# Mutating a Minibinder Against a TusA Family Sulfurtransferase

The target was a sulfurtransferase of the TusA family from an Elusimicrobiota bacterium, and its partner was a helical minibinder of 74 residues.

Target sequence: MPEREKLDLGGVPCPANSARALLKLEMLDDGDELEVLLDDGEPAKNVPAAMSEAGHELVSSSRKGPGWVMVFRKSS

Starting binder: EQEEDEELEEEDDEDMEEFILEVLIRAAKNGNRAVFRKVVQKVLPKLERSGNPKLLKALTKLVNYLEKFKDKKK

Co-folded model of the target and the binder:
Amino acid sequence: MPEREKLDLGGVPCPANSARALLKLEMLDDGDELEVLLDDGEPAKNVPAAMSEAGHELVSSSRKGPGWVMVFRKSS
Amino acid sequence: EQEEDEELEEEDDEDMEEFILEVLIRAAKNGNRAVFRKVVQKVLPKLERSGNPKLLKALTKLVNYLEKFKDKKK
Repeated sequence: MPEREKLDLGGVPCPANSARALLKLEMLDDGDELEVLLDDGEPAKNVPAAMSEAGHELVSSSRKGPGWVMVFRKSS
Repeated sequence: EQEEDEELEEEDDEDMEEFILEVLIRAAKNGNRAVFRKVVQKVLPKLERSGNPKLLKALTKLVNYLEKFKDKKK
């Protein structure tokens, strides 16, 4: 089974949020997933953009309270 | 015998990850591009000494992202 790690970036501003998400996902194995909690607004735009630019896949996104839960998959 | 393996596993990756992340983020927020690049050059030898190829690859992608962030001026 692919492993899924969790990362809570609530209250974390750009660029720290994207940098944290990138590092955490890069340290996983190919095909593993990272579940990221993000504030709405800039974090919800910047983090998925940074992950896509790094070559990773957005698996899902959904609202969770005032923010978002997004799942990314590490791609080789 | 098993105690040695247990101790080695606990010391390394997460502390190094957090340290590198924090240093790079601060340099990207507080410094100009030249300062940021100097910080990267100081961090690279520590990563190479860690012998962690995933972290070194991750650093490369982090630097690329943070330099583009600096270019947009926020």

The site lay mainly along a target helix running from Pro15 to Met27. There the target offered a nonpolar strip, including Ala19, Leu22 and Leu23, bordered by its charged Arg20, Lys24, Glu26, Asp29 and Glu53. The binder met this surface with its first and third helices. Below, residues belong to the binder unless identified as the target's.

All structures and outcomes were computed rather than measured, and may not reflect real binding.

## Trial 1: K54E, K61D, L62P

Consider first K54E, K61D and L62P, which greatly hurt predicted binding. In the third helix, Lys54 and Lys61 had formed salt bridges with target Asp29 and Glu26, while Leu62 covered target Ala19, Leu22 and Leu23. The variant could not be placed reliably, plausibly because acids now faced acids and proline disrupted the helix. The starting binder remained the working design.

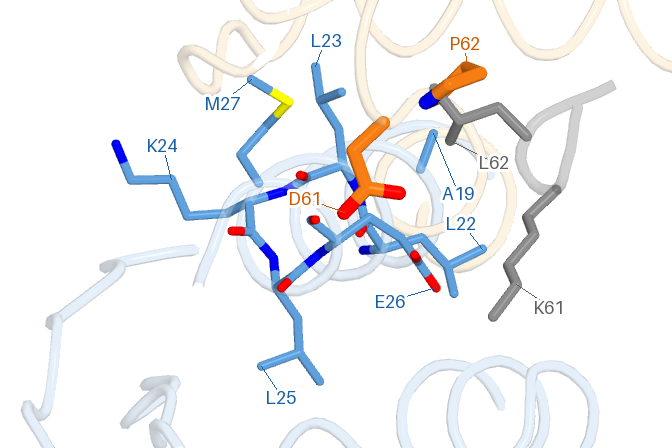
K61D and L62P, overlaid on the earlier pose near target Leu22, Leu23 and Glu26, with old side chains gray, new ones orange and target residues blue. The close-ups each come from a single predicted structure, whose polar contacts are dashed; a bond that most other predictions lack is treated as absent in the text.

## Trial 2: K57Y, K61E, F69L

K57Y, K61E and F69L were strongly unfavorable for predicted binding and were discarded. Lys57 had only grazed target Glu26, and Phe69 had rested on target Cys14 and Pro15. No dependable bound arrangement emerged. Repulsion between Glu61 and target Glu26 was a likely contributor, though it was not tested alone.

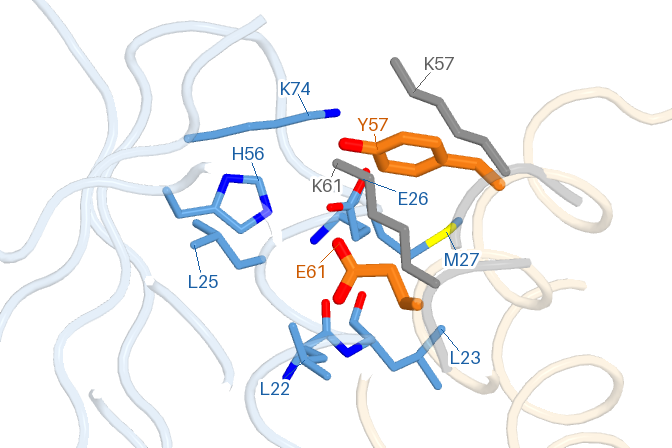
K61E and K57Y, overlaid on the earlier pose near target Glu26 and Met27.

## Trial 3: L55Q, Y65A

Relative to the working design, the L55Q, Y65A variant was predicted to bind far worse. Leu55 had touched target Met27, while Tyr65 spanned target Pro15, Ser18, Leu22 and Ala50. The variant's position was uncertain, perhaps because both ends of the third helix had lost nonpolar surface.

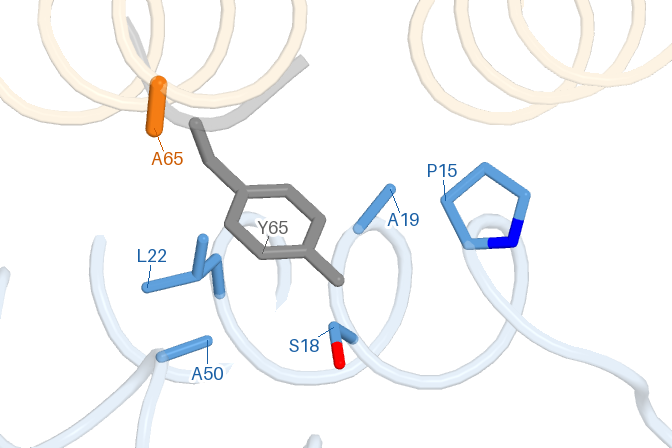
Y65A, overlaid on the earlier pose near target Pro15, Ser18, Leu22 and Ala50.

## Trial 4: E17M, K29V, F69W

Introducing E17M, K29V and F69W raised predicted affinity, and all three entered the working design. In the first helix, Glu17 had scarcely reached the target, whereas Met17 lay against target Leu23 and Met27. Val29 and Trp69 met target Pro15, as their predecessors had. Better nonpolar coverage probably helped, although no single mutation could be credited.

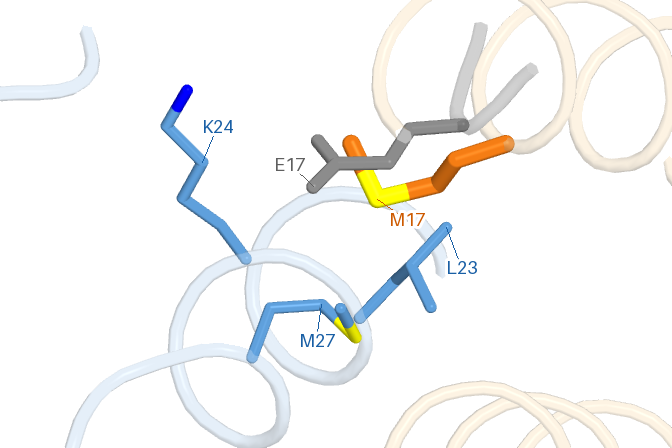
E17M beside target Leu23, Lys24 and Met27.

## Trial 5: L21Y, L59S

The L21Y, L59S variant lost predicted affinity and was set aside. Leu21 had fitted against target Ala19, Arg20 and Leu23; tyrosine added a hydrogen bond to that arginine but left the alanine. Ser59 retained little of leucine's contact with target Leu23. The new bond apparently did not repay the lost packing.

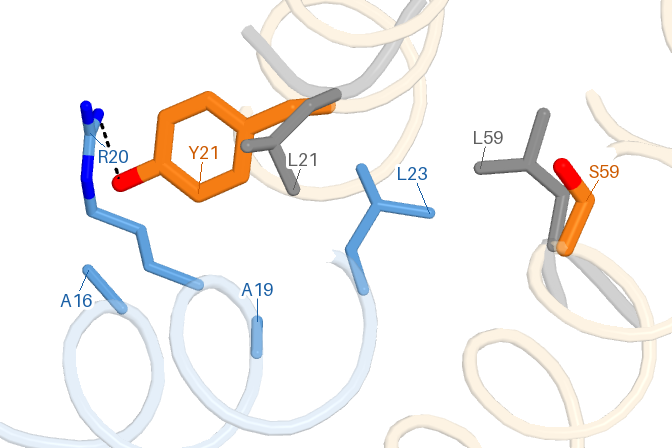
L21Y and L59S beside target Ala19, Arg20 and Leu23.

## Trial 6: K54M, K61R

The K54M, K61R variant's computed affinity stayed about level with the working design, which was retained. Arg61 preserved the salt bridge to target Glu26 and a hydrogen bond to the backbone of target Ala54. Met54 gave up lysine's contacts with target Met27, Leu28 and Asp29. Either these mattered little, or gains such as a bridge from Glu14 to target Lys24 compensated.

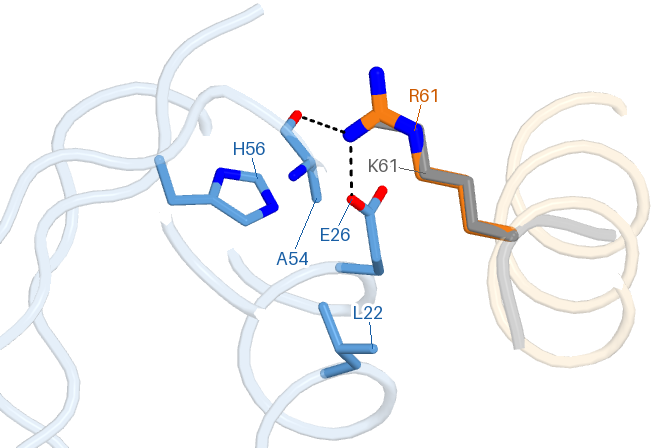
K61R beside target Glu26 and Ala54.

## Trial 7: E22D, K61F

Next came E22D and K61F, which hurt predicted binding. The shorter Asp22 lost glutamate's salt bridge with target Arg20. Phe61 traded the bridge to target Glu26 for packing against target Leu22, Glu53 and Ala54. The ring seemed a poor exchange for two charge pairs, and neither mutation was kept.

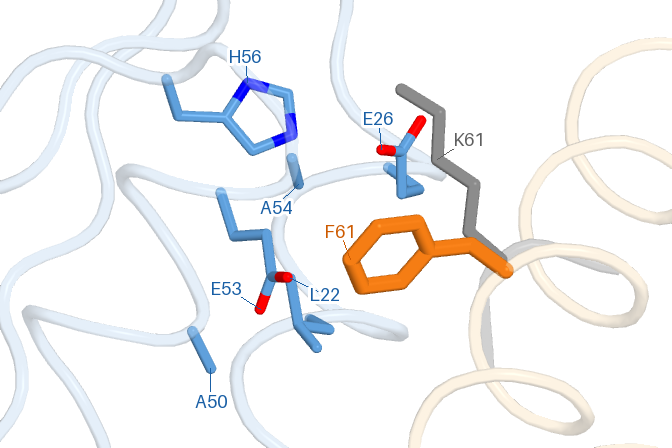
K61F among target Leu22, Glu26, Glu53 and Ala54.

## Trial 8: L55K, A58M

L55K and A58M were together unfavorable for modelled binding and were dropped. Met58 reached target Leu23 and Met27 as well as alanine's partner, target Glu26, but Lys55 lost leucine's hold on target Met27. Charge may have suited this nonpolar spot poorly, or the larger Met58 may have crowded it.

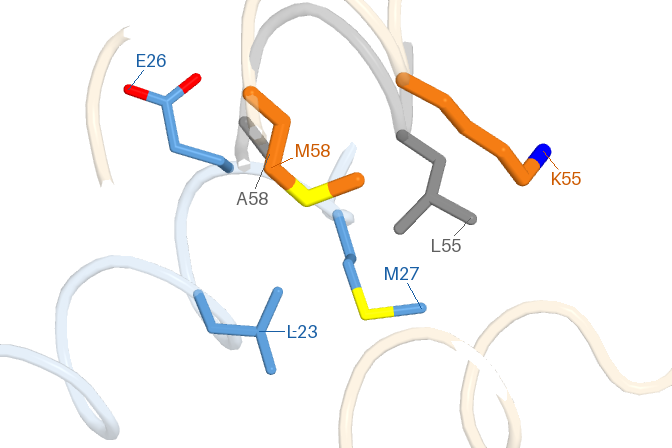
A58M and L55K beside target Leu23, Glu26 and Met27.

## Trial 9: L59V, Y65F

Relative to the working design, the L59V, Y65F variant was expected to bind better, and replaced it. Phe65 lacked tyrosine's hydrogen bond to target Ser18, but kept the ring's packing and extended it to target Ala19 and Leu22. Val59 only brushed target Leu23. A snugger fit of the ring was the likelier explanation, though the mutations were not separated.

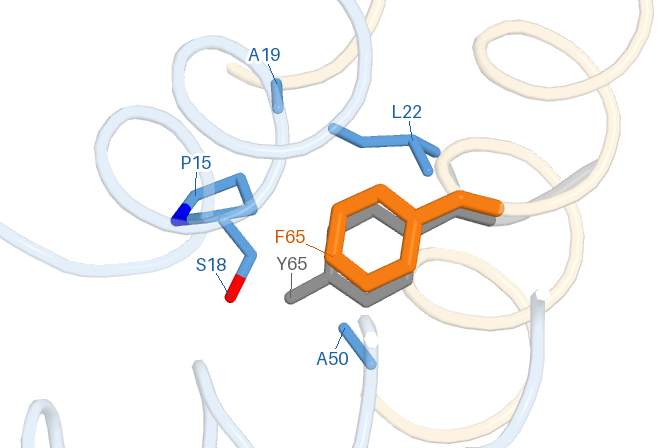
Y65F among target Pro15, Ser18, Ala19, Leu22 and Ala50.

## Trial 10: D13E, N64E

Introducing D13E and N64E increased computed affinity, and both were carried forward. One methylene longer than aspartate, Glu13 reached target Met27, which may have helped. Position 64, in the third helix, had no lasting target contact before or after.

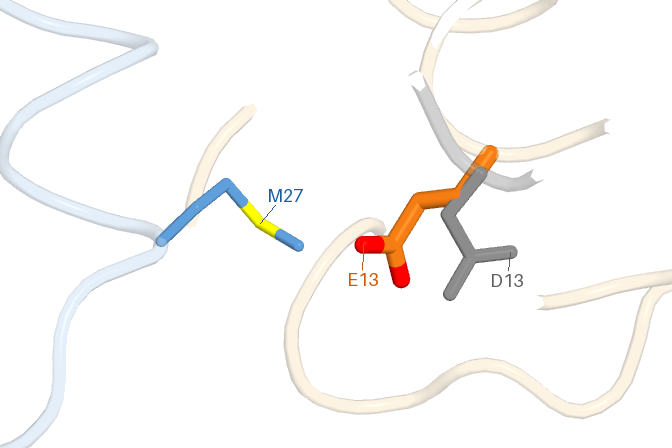
D13E beside target Met27.

## Trial 11: E1G, K57R, K74Q

The E1G, K57R, K74Q variant gained predicted affinity and became the working design. Two mutations lay at the chain ends and one in the third helix. None of the old or new residues engaged the target steadily, so the contacts left the gain unexplained.

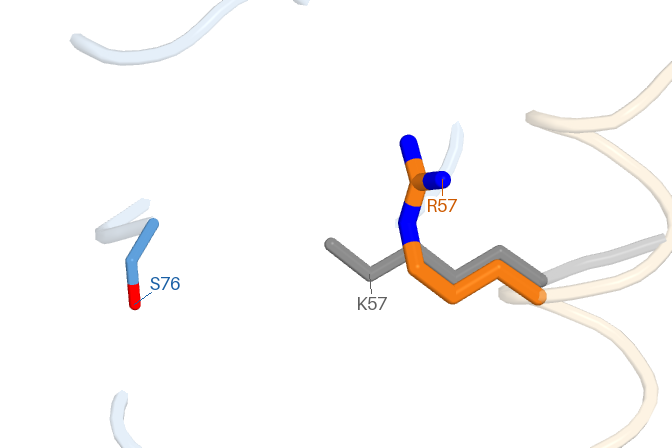
K57R with target Ser76.

## Trial 12: E14Y, F65E

The E14Y, F65E variant's predicted affinity sank far below that of the working design. Tyr14 removed the charge that had paired with target Lys24, and Glu65 put a carboxylate where a ring had covered largely nonpolar surface. No trustworthy complex emerged, plausibly reflecting the cost of burying that acid.

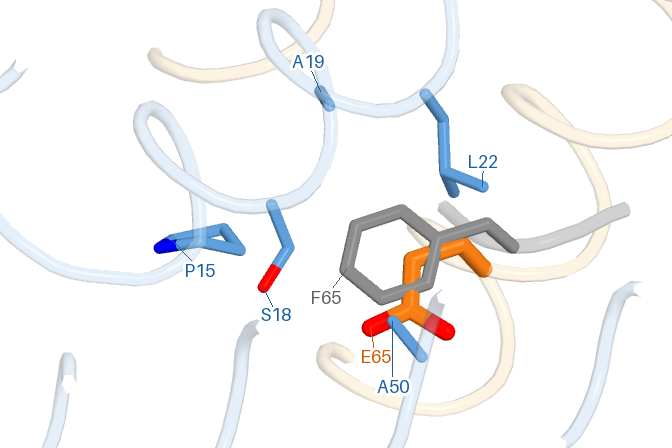
F65E, overlaid on the earlier pose near target Pro15, Ala19 and Leu22.

## Trial 13: L8F, A27I, L56K

Consider next L8F, A27I and L56K, which severely hurt predicted binding and were rejected. None of these positions held a steady target contact in either design. Lys54 lost a hydrogen bond to the target backbone while Lys61 gained one, which hardly explained the drop. The binder's own helix packing may have suffered.

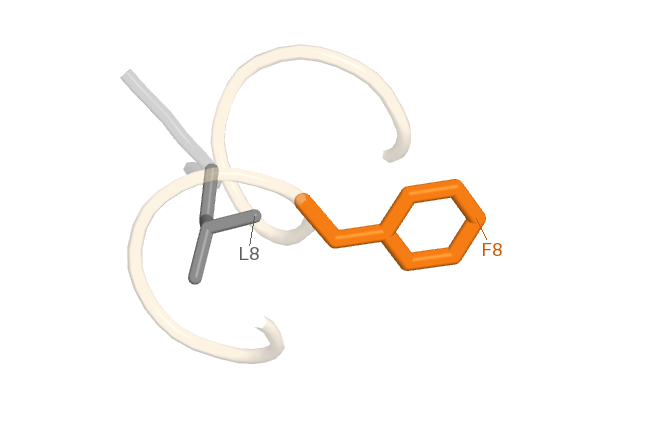
L8F, with the old binder overlaid on the new pose and no target residue close enough to draw.

## Trial 14: E7D, R33E

E7D and R33E were strongly unfavorable for computed binding and were not kept. These positions, in the first and second helices, made no persistent target contact before or after. Glu18 lost its salt bridge to target Arg20, but the contacts gave no clear reason for so large an effect.

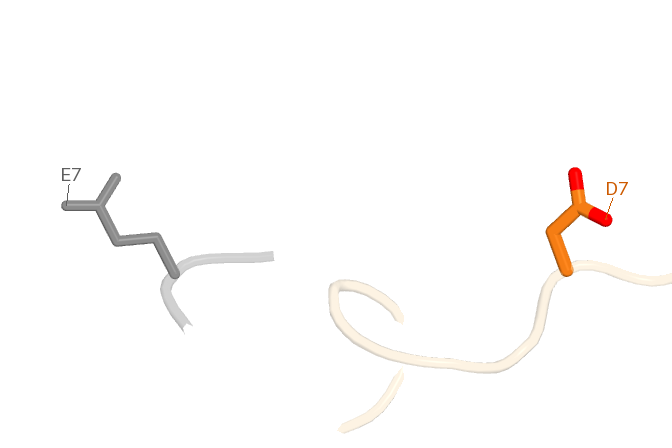
E7D, with the old binder overlaid on the new pose and no target residue within drawing range.

## Trial 15: E14K, A58N, F65Y

Relative to the working design, the E14K, A58N, F65Y variant was predicted to bind far worse. Lys14 touched target Met27 instead of pairing with target Lys24. Tyr65 regained the hydrogen bond to target Ser18 but left target Ala19. Asn58 and Leu55 lost target Met27, and Lys54 lost its bonds to target Leu28 and Asp29, suggesting that this end of the third helix had been unsettled.

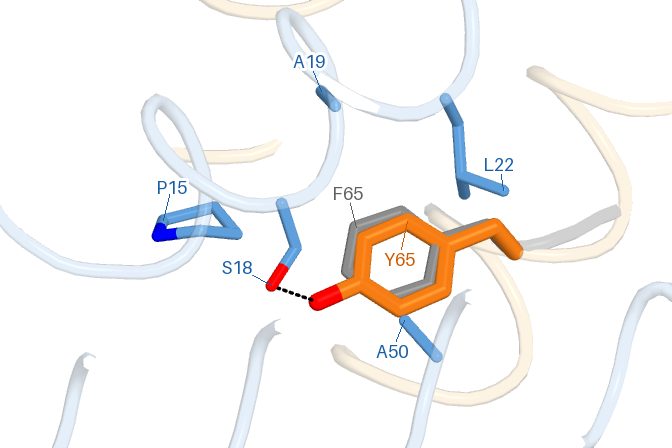
F65Y among target Pro15, Ser18, Ala19 and Leu22.

## Trial 16: E14W, L21Q, L55W

Introducing E14W, L21Q and L55W lowered predicted affinity, leaving the working design unchanged. Trp14 exchanged a salt bridge for packing against target Lys24 and Met27, and Trp55 kept leucine's contact with that methionine. Gln21 lost target Ala19, and Glu18 its bridge to target Arg20. Like tyrosine, glutamine seemed a poorer match than leucine for the nonpolar strip.

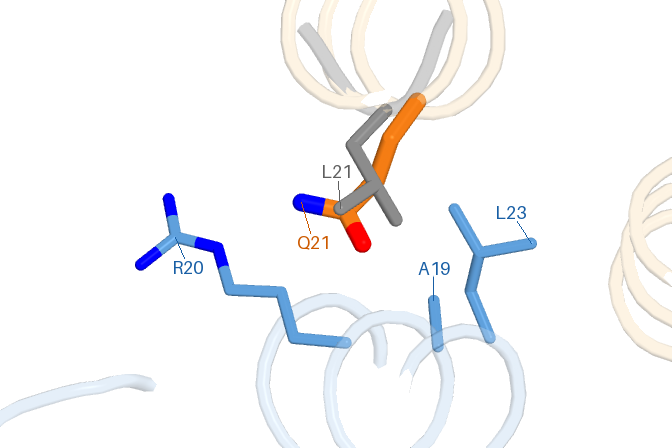
L21Q beside target Ala19, Arg20 and Leu23.

## Trial 17: E14K, S50A

The E14K, S50A variant roughly kept its predicted affinity and was not adopted. Lys14 gave up the bridge to target Lys24 without finding another partner, while position 50, in the second helix, stayed out of steady contact. That bridge therefore appeared dispensable, pointing to A58N, F65Y or both in trial 15.

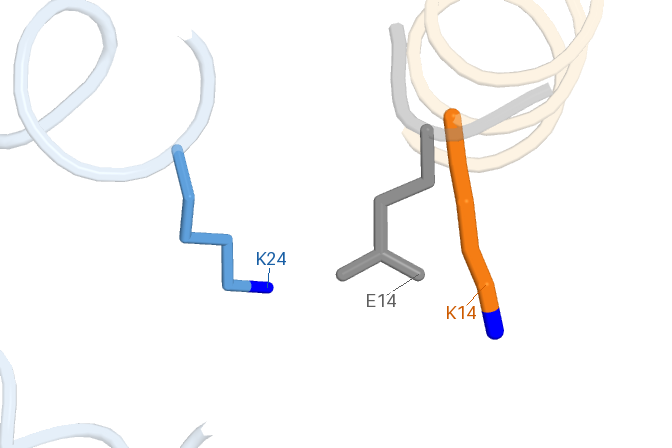
E14K beside target Lys24.

## Trial 18: E10A, E14K, D15E

The E10A, E14K, D15E variant's computed affinity stayed about level with the working design, which was retained. Positions 10 and 15 in the first helix had no stable target partners in either form. The bridge to target Lys24 disappeared again at little apparent cost, perhaps because water competed for these charges.

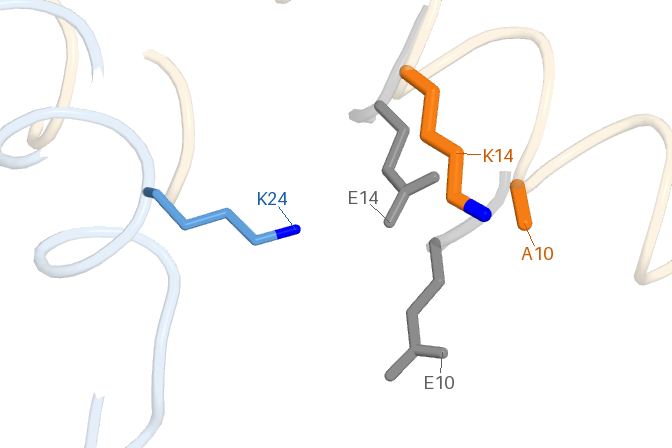
E14K and E10A with target Lys24.

## What the target favored

The best design came from trial 11 and was predicted to bind far better than the start, with a confidently modelled interface. It carried E1G, D13E, E17M, K29V, K57R, L59V, N64E, Y65F, F69W and K74Q.

Final binder: GQEEDEELEEEDEEDMMEFILEVLIRAAVNGNRAVFRKVVQKVLPKLERSGNPKLLRAVTKLVEFLEKWKDKKQ

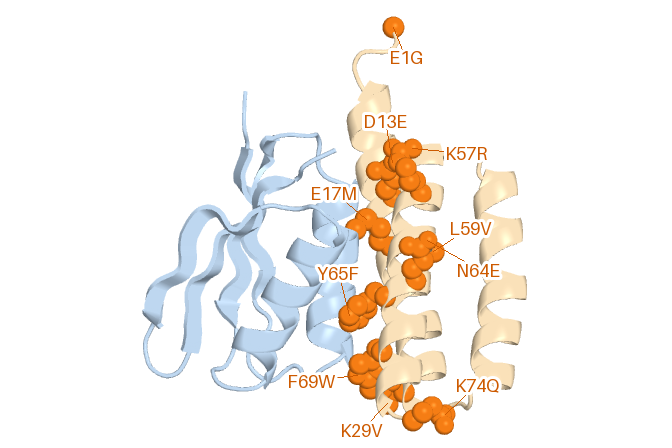
The final complex, with the target pale blue, the binder pale orange and side chains that differ from the start as orange spheres.

Because mutations came in groups, the preferences of single positions remained inferences. The predictions favored nonpolar coverage of the target helix: Met17, Leu55 and a small Ala58 around target Met27; Leu21, Ile25 and Leu62 around target Ala19; and Val29, Leu66 and Trp69 around target Pro15. Phenylalanine appeared best at position 65, spanning target Pro15, Ser18, Ala19, Leu22 and Ala50.

At the rim, the predictions favored lysine or arginine at position 61, opposite target Glu26. Glu18 paired with target Arg20 and Lys68 with target Glu53, while the bridges made by Glu14 and Lys54 seemed more expendable.

The predictions disfavored designs with an acid at 61 or 65, no ring at 65, proline at 62, polar replacements for Leu21 or Leu55, or larger residues at 58. Positions without target contacts also called for care, since mutations there moved predicted affinity in both directions.